Mutating a nanobody against an acyl-CoA thioesterase

The target was an acyl-CoA thioesterase from the PVC group of bacteria.

Target sequence: MRVPDEVIDENGHVNNVAYVQWMQDVAIRHFRALGGEEALGESGATWVARAHRIEYLRPAFAGDALEIATWIADVGRVSSKRCYEFFRAGEEKPLARGETDWVLVDIASGRPKRIPENLHALFKRG

Starting nanobody, numbered sequentially along the chain: QVQLVESGGGLVQAGGSLRLSCTASGRDFMTQGMAWFRQAPGKERDRVSAIVYIFNRAWYHDSVKGRFTISRDNAKNTVYLQMNSLKPEDTAVYYCAAIVFRDGKGSKDIDYWGQGTQVTVSS

Co-folded model of the target and the binder:
């Protein structure tokens, strides 16, 4: 992806908050690519982010081409840990690292819901 | 703190439509979604529909599924409930509520409610 001007702060650097949006965007894209939306179906469940942890290592600038790696590091009973690494294209050292605790919740109640076996299977294949 | 304001209620004939709006203001950074509830005279407040923002996934009570649609306008910080094919049993005060994730707690822990808007469906 390419860094848009909209996320550049007064110092010419990517705003640190932009990384949170990108983490969520890639998580959604990856989940959909795994067939996760179909696996959830009409279950009345969805994911919410309980916590994000981000390490900012090097700045990114307007027009930079970024590569984002994401994977599911752990799958618990009601939650999964997703990890992210951000690279400027052509560079081996990451610009940032991230983690998100995603919790499956029942939409009607907002309470944590057990991750069904078909989702466990999808996450282990990916 | 989150402040919620409902609008769009009124009197409508059976088979008609209404669109309810709920606009949030204040500190809504903790809010992860929005729910619509309704309370008919002499009954408990029941959950009608909910939307959780990040995956844009919605839930509907079986009694309204196919007739009601919940949606969000991010630019206006507003959630809508489009109510079609209204029936007299849909008559109630409709409340919006903010969904905030809490450890092990559900809808009974809702801290932020609107004042409600009356919907009356005549036969």
């Amino acid at each position: 992806m390419r860094v848009p001007d909209e996320v550049i702060d007064e110092n010419g650097h990517v705003n640190n908050v932009a990384y949170v949006q990108w983490m969520q965007d890639v998580a959604i894209r990856h989940f959909r690519a795994l067939g996760g939306e179909e696996a959830l179906g009409e279950s009345g469940a969805t994911w919410v982010a309980r916590a994000h942890r981000i390490e900012y290592l090097r700045p990114a600038f307007a027009g930079d081409a970024l590569e984002i790696a994401t994977w599911i590091a752990d799958v618990g009973r009601v939650s999964s840990k997703r990890c992210y690494e951000f690279f400027r294209a052509g560079e081996e050292k990451p610009l940032a690292r991230g983690e998100t605790d995603w919790v499956l919740v029942d939409i009607a109640s907002g309470r944590p819901k057990r991750i069904p076996e078909n989702l466990h299977a999808l996450f282990k294949r990916g | 703190q989150v402040q919620l304001v409902e609008s769009g209620g009124g009197l409508v004939q059976a088979g008609g439509s209404l669109r309810l709006s709920c606009t949030a203001s204040g500190r809504d950074f903790m809010t992860q979604g929005m729910a619509w509830f309704r309370q008919a005279p002499g009954k408990e407040r029941d959950r009608v529909s909910a939307i959780v923002y990040i995956f844009n996934r919605a839930w509907y009570h079986d009694s309204v599924k196919g007739r009601f649609t919940i949606s969000r306008d991010n630019a206006k910080n507003t959630v809508y409930l489009q109510m079609n094919s209204l029936k007299p049993e849909d008559t109630a005060v409709y409340y919006c509520a903010a969904i905030v994730f809490r450890d092990g707690k559900g809808s009974k822990d809702i801290d932020y409610w609107g004042q409600g808007t009356q919907v009356t469906v005549s036969s």

All complexes described here were modeled, so every binding outcome is a prediction rather than a measurement.

The first candidate carried R57→K in the nanobody's CDR2, and computed binding fell sharply. The arginine had formed a salt bridge with target E37, hydrogen-bonded to the backbone of target G41 and A45, and rested against L40 and T46. The lysine variant could not be docked reliably. Lysine keeps the charge but probably cannot reach several partners at once, as arginine's broad guanidinium group can. The starting design remained the template for further mutations.

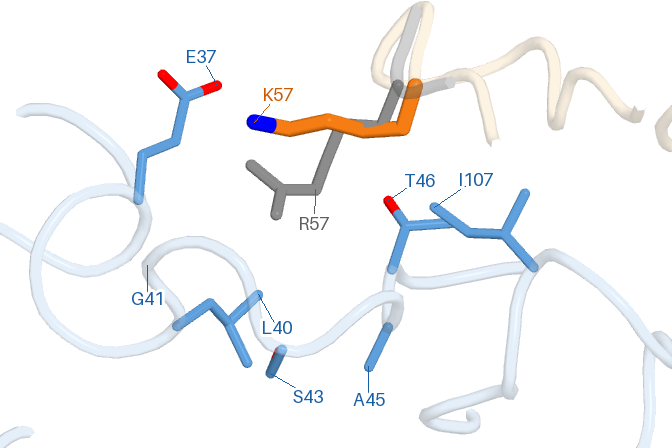
R57→K near target E37, G41 and A45, with the old side chain in gray, the new one in orange and target residues in blue. These views use one predicted model apiece and draw its polar contacts as dashes; only those that persist from model to model count as bonds in the text.

A50→V, also in CDR2, was expected to enhance affinity. Alanine had only grazed I107 in a target loop, whereas valine packed against it, plausibly filling a small hydrophobic gap. Nanobody I54 also picked up target I28, although V52 lost target I107 and R57 lost its salt bridge. This candidate became the template.

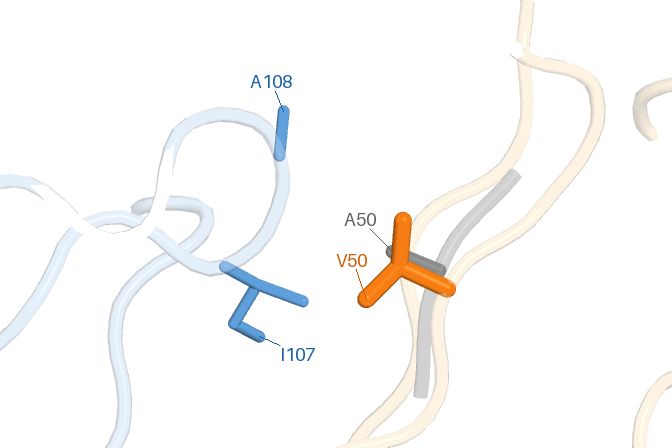
A50→V beside target I107 and A108.

With I54→L/D103→E, computed binding went down steeply. In CDR2, I54 had nestled against target Q24, I28 and W102, while D103 in CDR3 had no consistent partner. The model found no dependable placement for the variant, leaving the two mutations' effects unresolved.

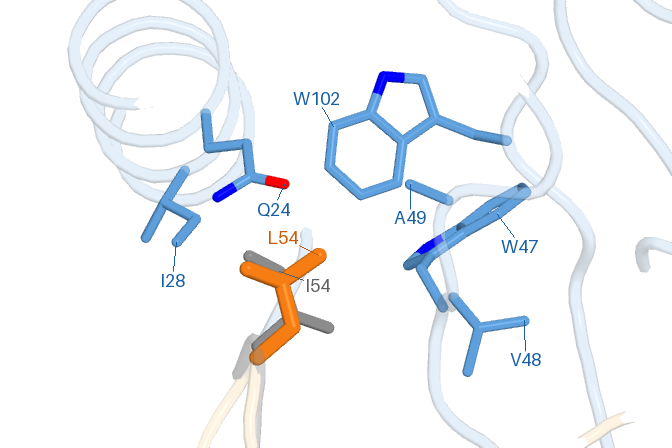
I54→L among target Q24, I28 and W102.

I54→L/D103→N/K105→F was predicted to reduce affinity. Leucine kept isoleucine's three partners, and N103 stayed free of lasting contacts. In CDR3, F105 reached target I107, S109 and G110, which lysine had not, and made a backbone hydrogen bond with S109. Nanobody R57 regained its salt bridge, and F101 exchanged target G110 for R50 and V103. These mostly added contacts do not explain the decline.

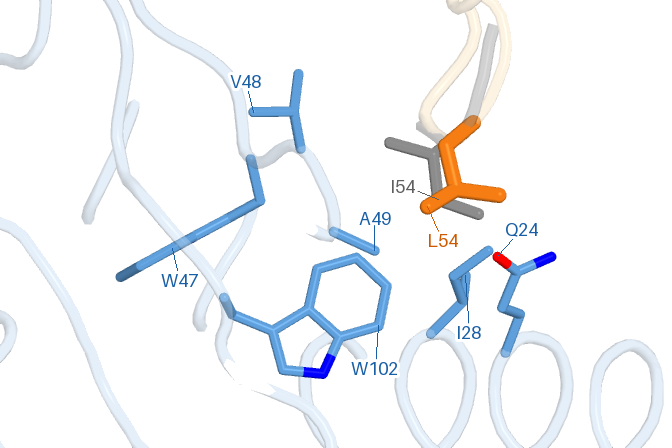
I54→L with target Q24, I28, W47 and W102.

A58→M/D103→E brought a large drop in computed binding. A58 in CDR2 had just brushed target I107, and the variant had no reliable pose. Methionine may have been too long there, but D103→E had now appeared in two large losses, so it was also suspect.

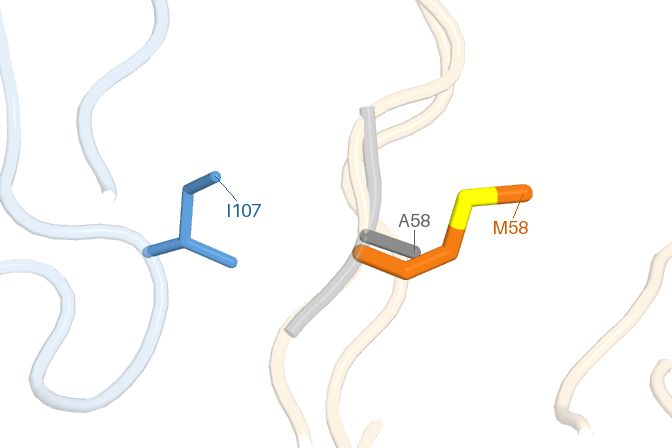
A58→M next to target I107.

Computed binding went up with F55→M/F101→M. In CDR2, M55 retained phenylalanine's contacts with target I28, F31 and W47, added L40, and formed a backbone hydrogen bond to target R32. A flexible chain may follow this hydrophobic surface better than a rigid ring. In CDR3, M101 kept target V48 and G110 but let go of V105, and the R57 salt bridge returned. Both mutations entered the template.

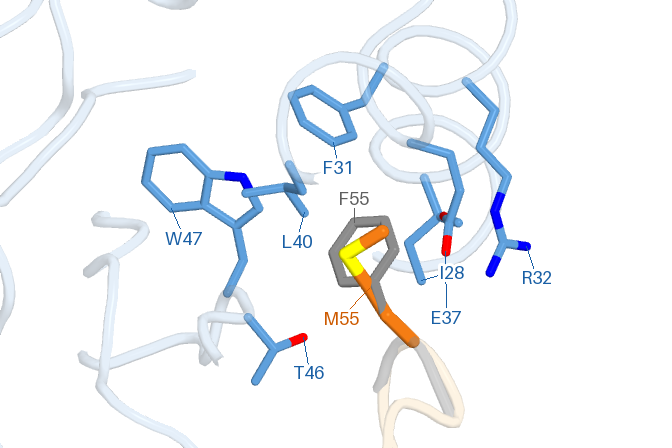
F55→M against target I28, F31, R32, L40 and W47.

The reversal M55→F was expected to reduce affinity. The ring still met target I28, F31 and W47 and now touched E37, but the L40 contact and the R32 hydrogen bond disappeared, as did the bridge from nanobody R57 to target E37. Because only one residue changed, this showed that the model preferred methionine here, perhaps partly because the ring intruded on the salt bridge.

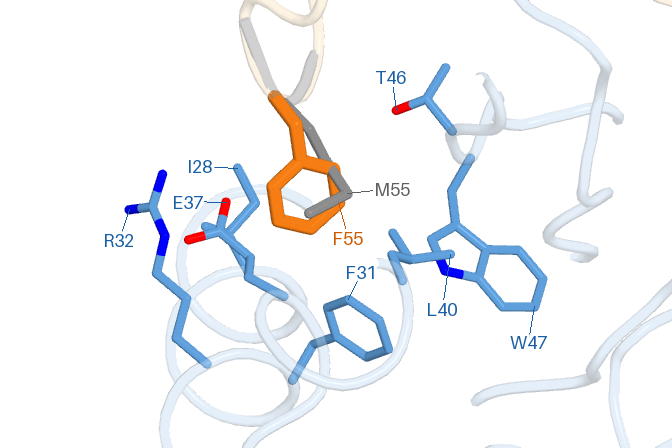
M55→F near target I28, F31, E37 and W47.

For G33→I/D109→M, computed binding was far lower. Neither original residue had held steady contact with the target. I33 in CDR1 now pressed on target V48 and G110, and M109 in CDR3 on target S109 and R111. The nanobody shifted, gaining further contacts through Q32 and M55, but M55 lost its hydrogen bond, and both M55 and R57 left target L40. The added bulk probably pushed CDR2 out of its seat.

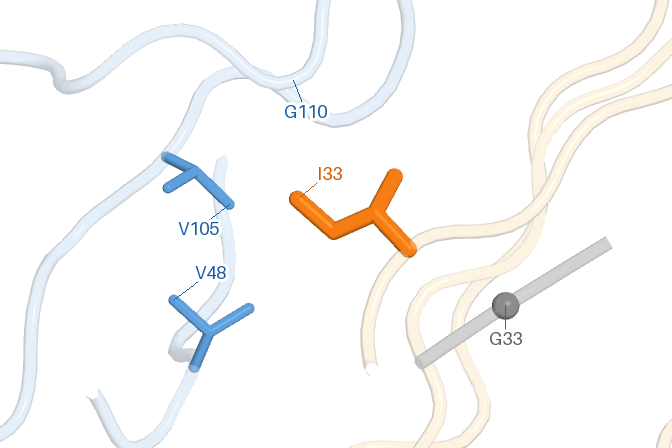
G33→I facing target V48, V105 and G110.

V50→L/I54→M/M55→I was predicted to weaken binding greatly. It replaced three CDR2 residues that together had covered target I107 and the patch around I28, and no credible complex emerged. All three replacements were hydrophobic, which suggests that shape mattered as well as greasiness.

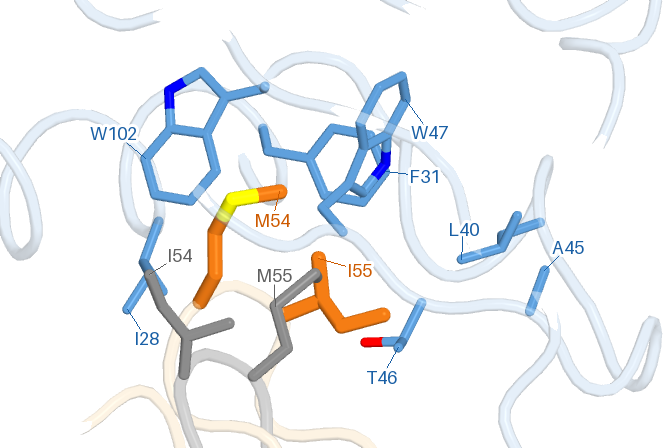
M55→I and I54→M by target I28, F31, W47 and W102.

M55→Y/M101→L also sent computed binding far down. The methionines had lain against the target's I28 patch and its V48 and G110, respectively, and the variant's placement was uncertain. A poor fit for tyrosine would echo the phenylalanine result, though leucine's share was unknown.

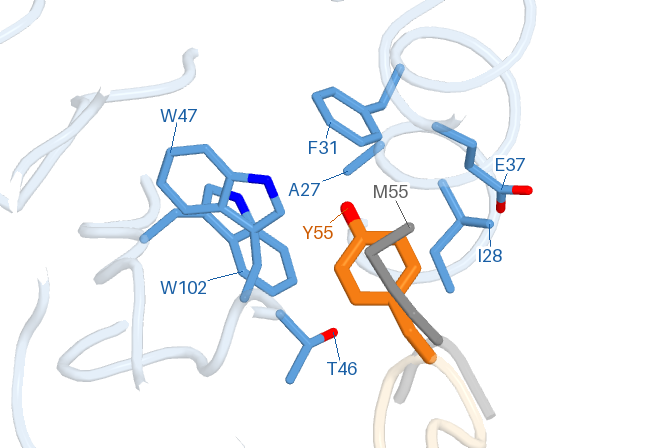
M55→Y beside target I28, F31, E37 and W47.

I54→P/M101→R/G106→Y raised computed binding. Proline preserved the contacts with target Q24, I28 and W102, and may have stiffened CDR2. R101 gave up target V48 but hydrogen-bonded to the backbone of G110. Where G106 in CDR3 had skimmed target S109, tyrosine lay along I107 through G110 and hydrogen-bonded to the backbone of I107 and S109. Nanobody V52 also recovered target I107. Exposed loop backbone offers good partners for such bonds, but no single mutation could be credited. All three joined the template.

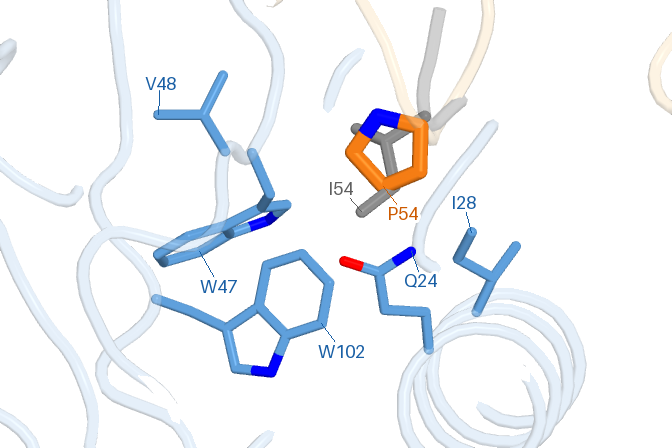
I54→P against target Q24, I28 and W102.

A large loss of affinity was predicted for Q32→S/P54→S/Y106→I. Nanobody Q32 in CDR1 had only marginally met target V48, but P54 and Y106 had both been well engaged. The variant did not settle into a trustworthy pose. Serine offers little hydrophobic surface and isoleucine lacks tyrosine's ring and hydroxyl, so two contact sites may have suffered together.

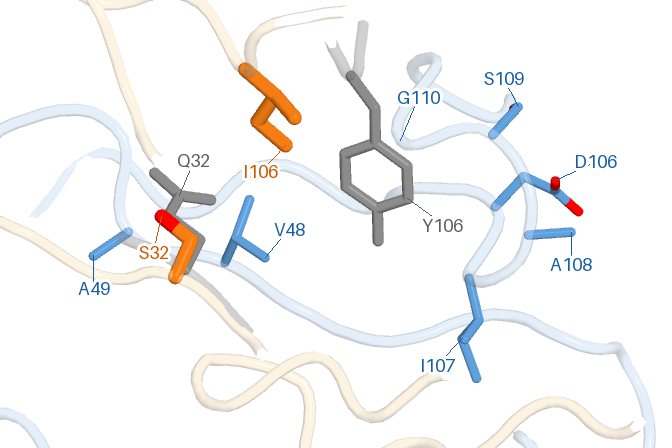
Y106→I and Q32→S, laid onto the template's pose, near target V48 and I107 through G110.

With Y53→E/P54→R/G104→E, computed binding plunged. Y53 in CDR2 had lightly touched target W47 and V48, and G104 in CDR3 had skirted target G110 through P112. The modeled docking was unreliable. Placing charges near largely nonpolar surfaces, including P54's site by target I28 and W102, was a plausible cost.

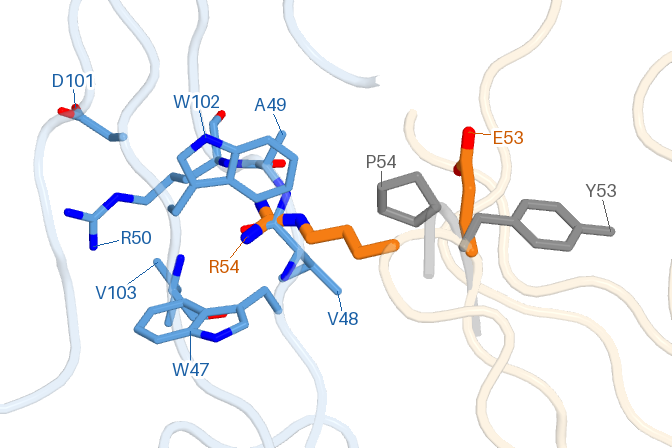
P54→R and Y53→E, overlaid on the template's pose, near target W47, V48 and W102.

M55→A alone was expected to reduce affinity severely. Methionine's packing on four target residues and its hydrogen bond gave way to faint contacts with target I28, R32 and T46. Alanine was apparently too short to fill the site.

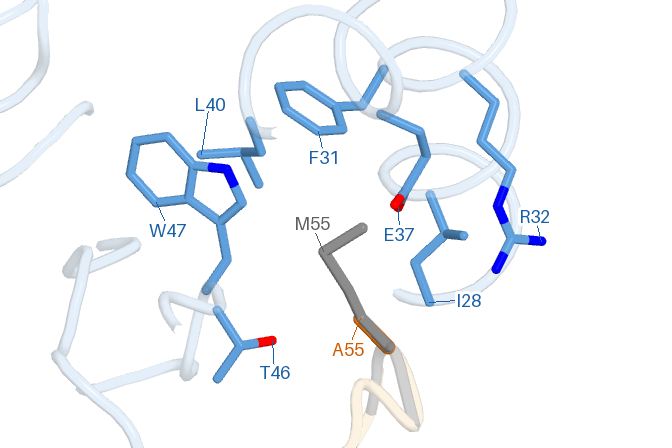
M55→A amid target I28, F31, R32, L40 and W47.

Computed binding went down heavily with Q32→F/V52→M/P54→S. In CDR2, V52 had fitted against target T46 and I107, and the variant yielded no convincing pose. Larger residues at nanobody positions 32 and 52 may have crowded the interface, while P54→S, present in a second large loss, was never tested alone.

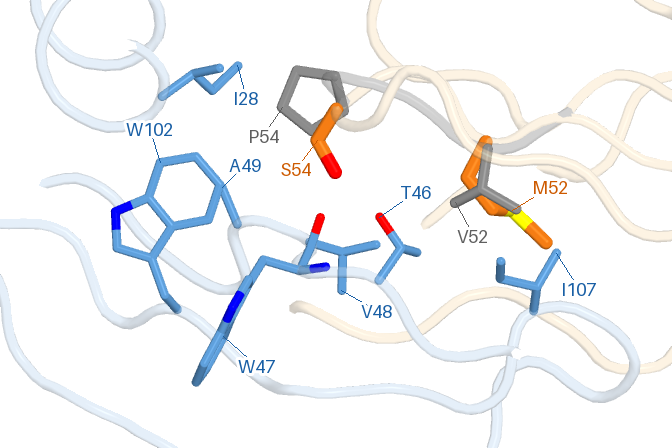
V52→M and P54→S, superimposed on the template's pose, near target I28, T46, W102 and I107.

M55→F/A58→V/Y106→K lowered computed binding. F55 reached target W102 but again lacked the L40 contact and the R32 hydrogen bond. V58, like alanine, scarcely met target I107. K106 kept none of tyrosine's hold on the target loop, and the nanobody shifted position. The losses at 55 and 106 could both have contributed.

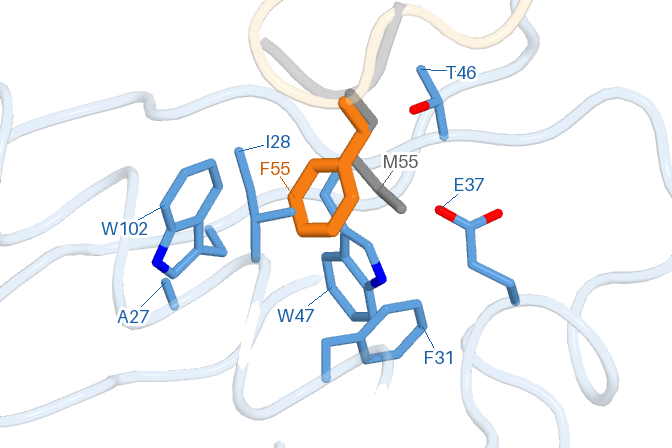
M55→F among target I28, F31, W47 and W102.

The best design was therefore the template carrying A50→V/I54→P/F55→M/F101→R/G106→Y, with a confidently modeled interface and far stronger computed binding than the starting nanobody.

Its sequence: QVQLVESGGGLVQAGGSLRLSCTASGRDFMTQGMAWFRQAPGKERDRVSVIVYPMNRAWYHDSVKGRFTISRDNAKNTVYLQMNSLKPEDTAVYYCAAIVRRDGKYSKDIDYWGQGTQVTVSS

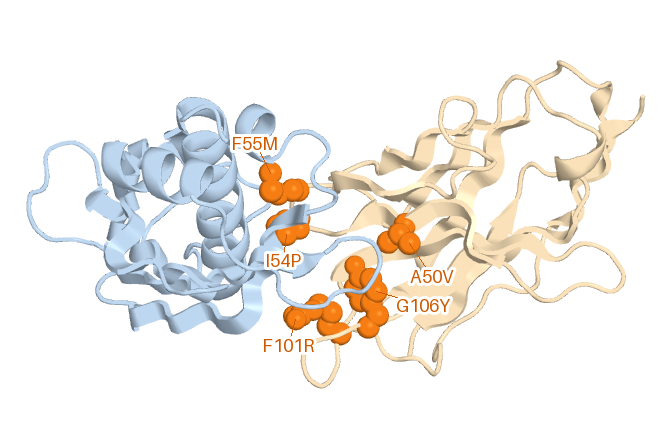
The whole final complex, with the target in pale blue, the nanobody in pale orange and side chains that differ from the start as orange spheres.

Against this target, the predictions favored a closely fitted CDR2. The clearest preferences, each tested singly, were arginine at nanobody position 57, for target E37 and the nearby backbone, and methionine at 55, for the hydrophobic surface of target I28, F31, L40 and W47. Compact nonpolar residues suited the neighboring sites, with valine at 50 and 52 against target I107, and proline or isoleucine at 54 against target Q24, I28 and W102.

The target's loop from I107 to G110 provided the other foothold. Nanobody R47 in the framework and W59 in CDR2 held it from the start, and the best design added R101 and Y106, whose backbone hydrogen bonds were favored only as part of a combined change. The predictions argued against lysine at 57 and alanine or phenylalanine at 55. Less certainly, they disfavored polar or charged residues at 54, glutamate at 103, and added bulk that displaced CDR2, even when it created new contacts.